# Reading a nanobody's interface with a helix-turn-helix protein

The nanobody covers a mostly helical patch on a bacterial DNA-binding helix-turn-helix protein, where methionines lie among charged side chains. All structures and outcomes here are computed, and none has been tested experimentally.

Target: METLQISLAAARVNAGMTQEEVAKRMHVSKTTIVNWEKGKIVPGIPEMEMLSRIYRIPQNNIFLPCYSTKSRIK

Starting nanobody: QVQLVESGGGLVQAGGSLRLSCAASRSDIRFDFMGWYRQAPGKQRELVADISYDGNTMYADSVKGRFTIARDNAKNTAYLQMNSLKPEDTAVYYCNALYYGGSFKSLWGQGTQVTVSS

Numbering runs sequentially along each chain, not by an antibody scheme. Mutations are always in the binder, and target residues are identified as such. Each mutant is compared with the parent sequence, the best design so far, and its mutations carry forward only if it does better.

## D32F and S52E

Do D32F and S52E reduce the binder's predicted affinity?

Result: Yes, sharply. In the parent, D32 of CDR1 rests against target M50, while S52 of CDR2 has no steady contact. The mutant has no reliable pose, so its new contacts are unknown.

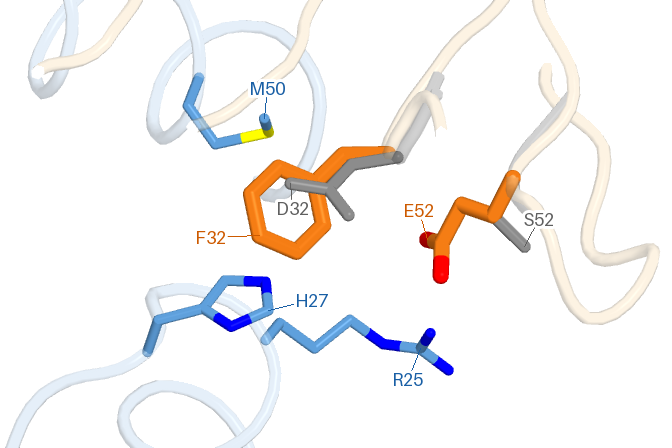
D32F and S52E overlaid on the parent's pose near target R25, H27 and M50, with old side chains gray, new ones orange and target residues blue. Only one of the repeated predictions is pictured each time, with dashes for its possible hydrogen bonds; a bond that most other predictions lack is treated as absent in the text.

## D32S and D54N

Would swapping the parent sequence for the D32S, D54N mutant improve our hit?

Result: No, a large predicted setback, with no dependable pose. Serine shortens the side chain beside target M50, and D54 in CDR2 has no regular partner. Both mutations remove negative charge, which may matter near the target's arginines.

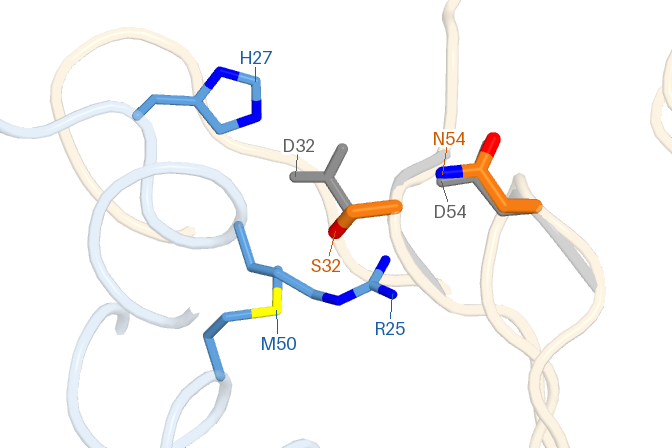
D32S and D54N on the parent's pose, with target R25, H27 and M50.

## F33G and N56I

In the model, do F33G and N56I tighten or loosen the complex?

Result: They loosen it, and the pose becomes uncertain. The CDR1 ring of F33 lies against target M50, R53 and I54, whereas N56 in CDR2 has no lasting contact. Glycine's lack of a side chain is the likelier cause.

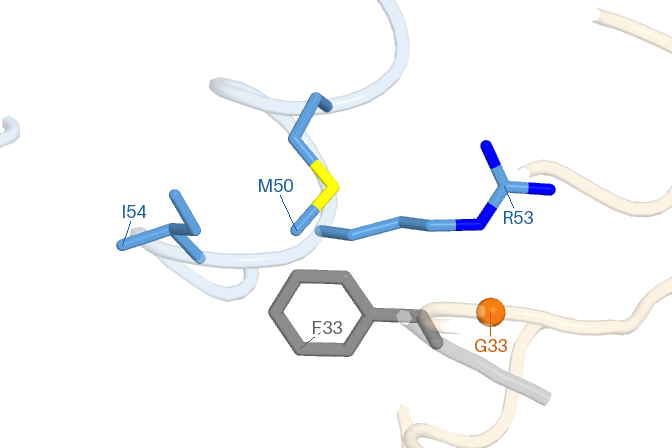
F33G beside target M50, R53 and I54.

## M34E, D54W and F104Y

True or false: M34E, D54W and F104Y strengthen predicted binding.

Result: False; it gets much weaker, with no clear pose. F104 in CDR3 nestles among target M26, H27, P46, E47 and M50, where a hydroxyl may fit poorly. But M34, which only grazes target R53, typically faces a nanobody's core, so a charge there could also be responsible.

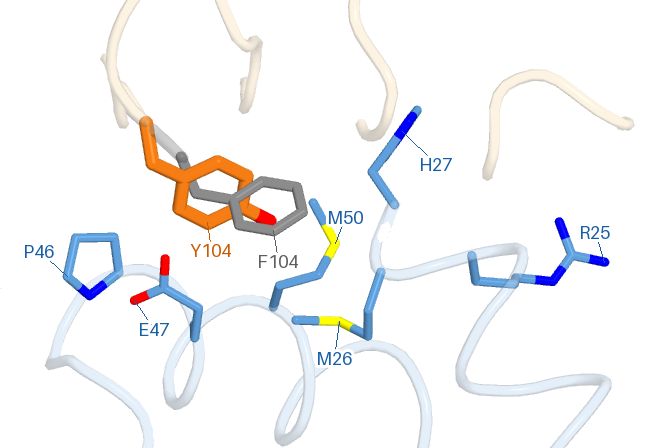
F104Y on the parent's pose, with target M26, H27, P46, E47 and M50.

## D50L, S52P and N96R

Do D50L, S52P and N96R reduce predicted affinity?

Result: Yes, greatly, and no pose is convincing. In the parent, D50 of CDR2 forms a salt bridge with target R53, and N96 of CDR3 hydrogen-bonds to it. Removing the acid and adding a positive charge plausibly repels that arginine, while proline may distort CDR2.

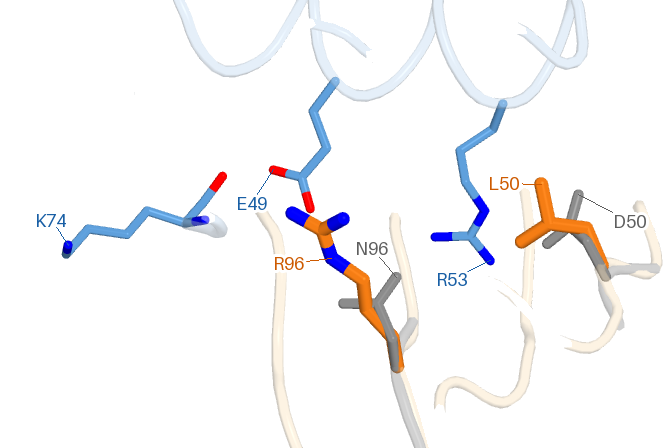
D50L and N96R on the parent's pose, with target E49, R53 and K74.

## F33L, L98F and S106Q

Would adopting F33L, L98F and S106Q improve our hit?

Result: No, the predicted change is lateral, so the parent sequence stays. L33 keeps target M50 and R53 but loses I54. In CDR3, F98 covers target E49, M50 and R53 as leucine does, and Q106 retains the hydrogen bond to target E49. D32 loses target M50 and F104 loses target E47, yet these chemically similar replacements appear tolerated together.

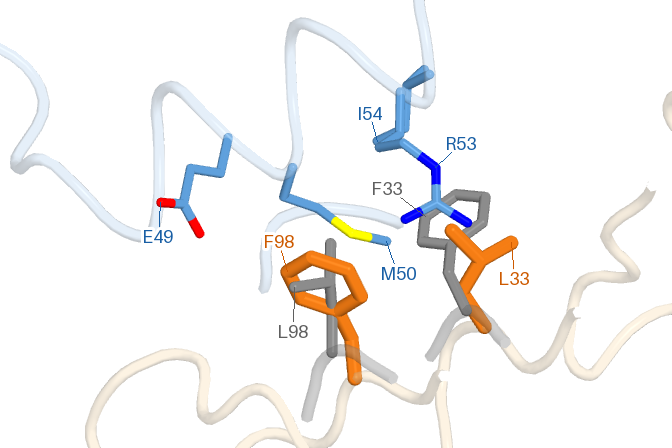
L98F and F33L beside target E49, M50, R53 and I54.

## D32Y, F33I and D50E

Do D32Y, F33I and D50E tighten or loosen the modelled complex?

Result: They loosen it greatly, leaving its geometry unresolved. Isoleucine remains hydrophobic and glutamate remains acidic, so shape and reach around target M50 and R53 may matter. The bulky tyrosine at 32 is another suspect.

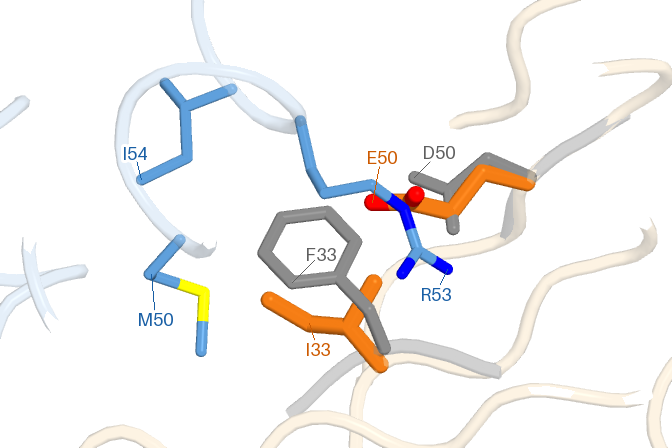
F33I and D50E on the parent's pose, with target M50, R53 and I54.

## G35W, M58Y and F104Q

True or false: G35W, M58Y and F104Q strengthen predicted binding.

Result: False; it weakens severely, without a trustworthy pose. Tryptophan may crowd target R53, which G35 in CDR1 only brushes. Tyrosine replaces the CDR2 methionine against target R56, and glutamine removes the ring beside target M26 and M50.

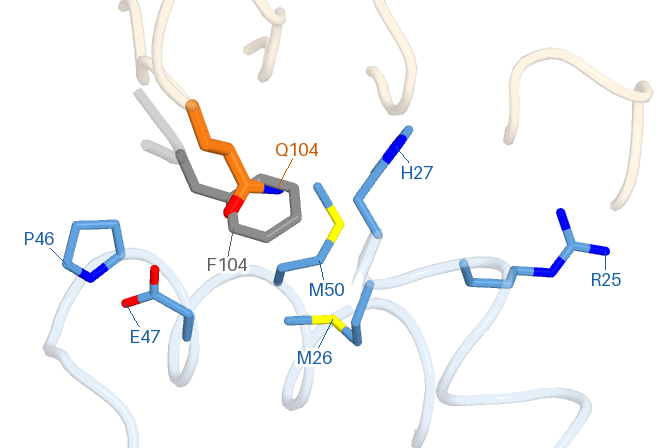
F104Q on the parent's pose, with target M26, H27, P46, E47 and M50.

## D32I, N96W and L98W

Do D32I, N96W and L98W reduce predicted affinity?

Result: Yes, by a wide margin, and the binder has no settled placement. N96 and L98 both meet target R53, so tryptophans at both may overfill that space. Position 32 also loses its acid.

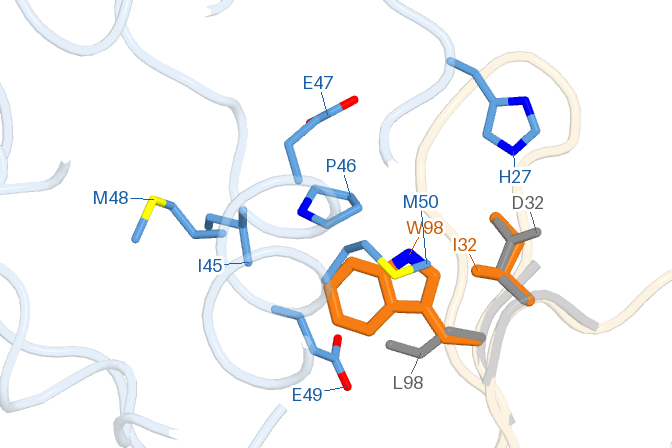
L98W and D32I on the parent's pose, with target H27, P46, E49 and M50.

## D54N, Y100F and F104H

Would switching to D54N, Y100F and F104H improve our hit?

Result: No, a major predicted setback, with the pose in doubt. Y100 in CDR3, which leans on target H27, loses its hydroxyl. Histidine at 104 offers the target's methionines a smaller, more polar ring. Neither effect can be separated from D54N.

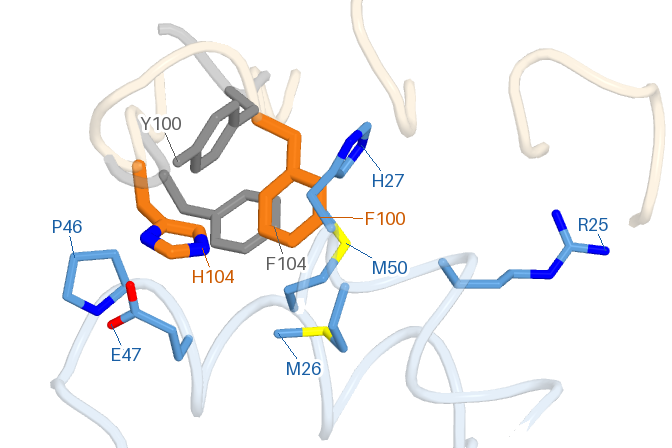
F104H and Y100F on the parent's pose, with target M26, H27 and M50.

## D32T, F33S and Y100G

Do D32T, F33S and Y100G tighten or loosen the modelled complex?

Result: They loosen it substantially, and no firm pose emerges. The mutant gives up the rings against target M50 and H27, along with the charge at 32, probably leaving too little complementary surface.

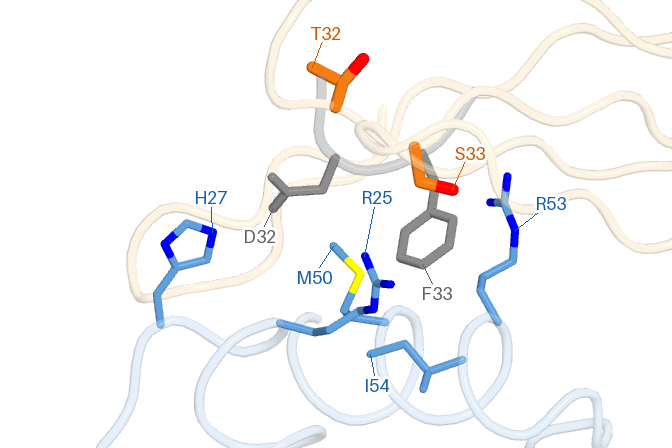
F33S and D32T on the parent's pose, with target H27, M50, R53 and I54.

## T57L, M58N and F104W

True or false: T57L, M58N and F104W strengthen predicted binding.

Result: True, it improves, and this mutant becomes the parent sequence. W104 keeps phenylalanine's contacts and adds a hydrogen bond to the backbone of target M26. Indole suits such a site, pairing a broad nonpolar face with an NH donor.

In CDR2, T57 only skims target R56, whereas L57 makes a backbone hydrogen bond to it, and N58 maintains methionine's contact there. Either region could supply the gain.

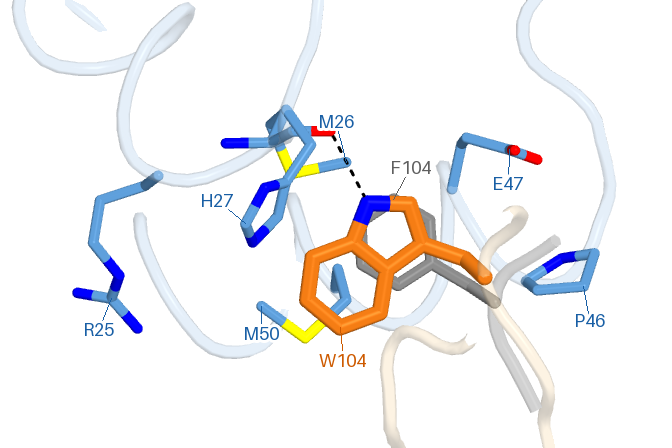
F104W among target M26, H27, P46, E47 and M50.

## G35D, Y53R and N56D

Do G35D, Y53R and N56D reduce predicted affinity?

Result: Yes, they do. D35 gains a salt bridge to target R53, binder position 53 has no steady contact before or after, and position 56 loses its faint touch on target R56. These contacts do not explain the decline, though D35 might compete with the binder's D50.

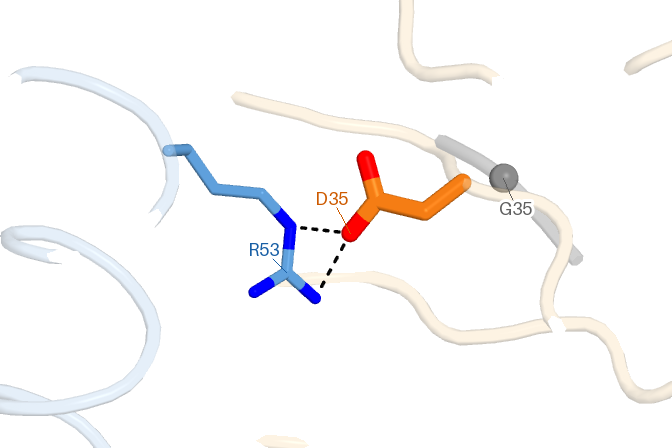
G35D beside target R53.

## L57D, Y100T and W104R

Would taking L57D, Y100T and W104R improve our hit?

Result: No, a steep predicted setback, with no credible pose. Arginine brings charge to the methionine-lined site of W104, and threonine removes the ring against target H27. L57 bonds to target R56 through backbone, so aspartate's effect is harder to infer.

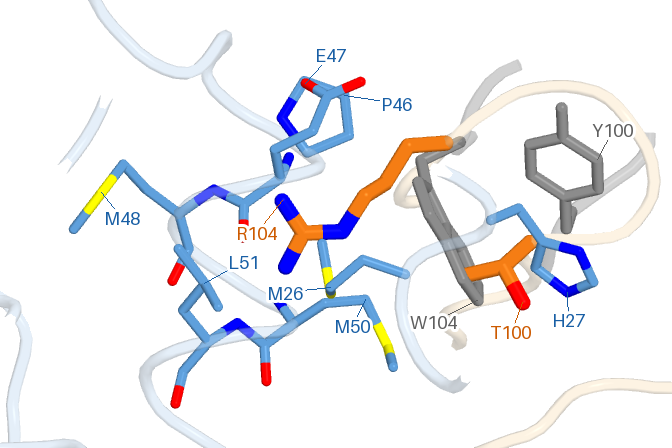
W104R and Y100T on the parent's pose, with target M26, H27, P46 and M50.

## N56Q, L98E and Y100Q

Do N56Q, L98E and Y100Q tighten or loosen the modelled complex?

Result: They loosen it drastically, and its arrangement is unclear. N56 is marginal to the interface, but L98E replaces nonpolar packing on target M50 with an acid near target E49, a plausible repulsion. The ring against target H27 also goes.

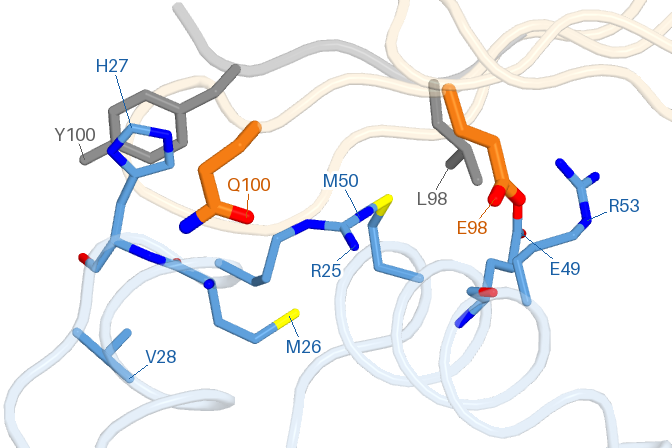
L98E and Y100Q on the parent's pose, with target H27, E49, M50 and R53.

## Y100F and W104R

True or false: Y100F and W104R strengthen predicted binding.

Result: False; it falls steeply, without a reliable pose. A ring remains available for target H27, which points toward losing tryptophan's fit against target M26 and M50 as the cause. Still, Y100F is never tested alone.

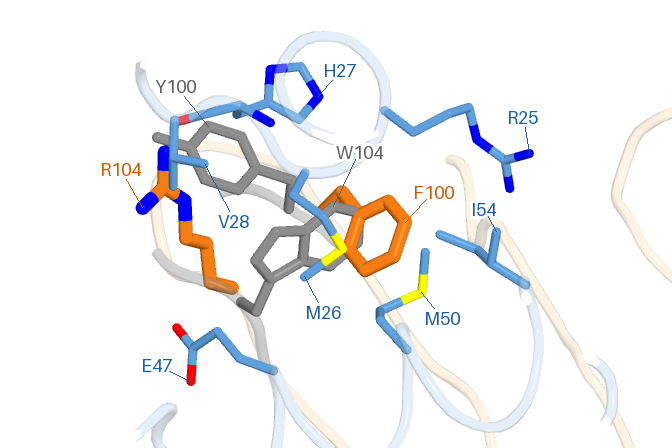
W104R and Y100F on the parent's pose, with target M26, H27, E47 and M50.

## R30T, G35D and D50G

Do R30T, G35D and D50G reduce predicted affinity?

Result: No, they raise it, and all three join the parent sequence. The salt bridge to target R53 moves from D50 to D35, with G50 barely reaching the arginine. G35D earlier accompanied a decline with D50 present, so a single acid may suit this spot better than a pair. R30T in CDR1 makes no steady contact but removes positive charge, which could also contribute.

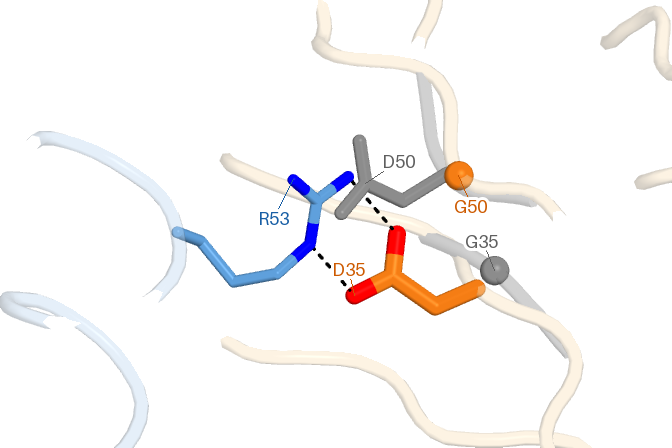
G35D and D50G beside target R53.

## N56D and G101S

Would swapping the parent sequence for the N56D, G101S mutant improve our hit?

Result: Yes, a predicted improvement, and both mutations are kept. Neither position holds a steady target contact before or after, so contacts offer no explanation. Added negative charge or a less flexible CDR3 might help.

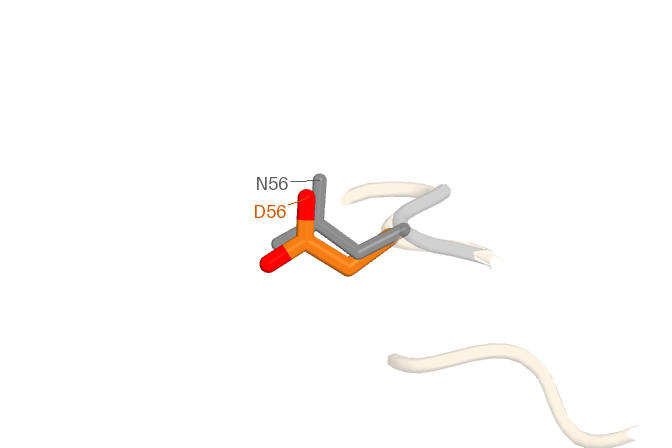
Close-up of N56D, with no target residue near enough to be drawn.

## What the predictions favor

The best design carries R30T, G35D, D50G, N56D, T57L, M58N, G101S and F104W. It is predicted to bind far better than the start, with a confidently modelled interface.

Final nanobody: QVQLVESGGGLVQAGGSLRLSCAASRSDITFDFMDWYRQAPGKQRELVAGISYDGDLNYADSVKGRFTIARDNAKNTAYLQMNSLKPEDTAVYYCNALYYSGSWKSLWGQGTQVTVSS

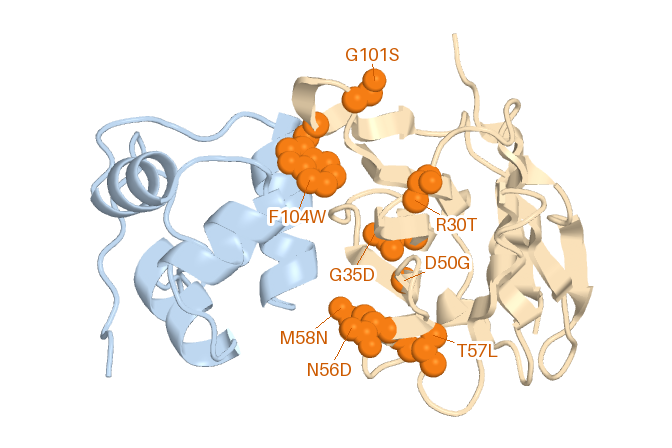
The whole final complex, with the target pale blue, the binder pale orange and side chains that differ from the start as orange spheres.

The predictions favor hydrophobic side chains around target M50: phenylalanine or leucine at binder positions 33 and 98, and tryptophan at 104, which also bonds to the backbone of target M26. Y100 covers target H27.

Polar partners surround this center. D35, with glycine at 50, pairs with target R53, and D32 pairs with target R25 in the final model. L57 and N58 meet target R56, while S106 and framework Q44 hydrogen-bond to target E49 and N60, respectively.

The predictions disfavor mutants that replace D32 or Y100, strip position 33 of its bulk, put charge at 98 or 104, use tyrosine, histidine or glutamine at 104, or crowd target R53 with tryptophan or arginine. Because every mutation is tested alongside others, these preferences remain inferences from combinations.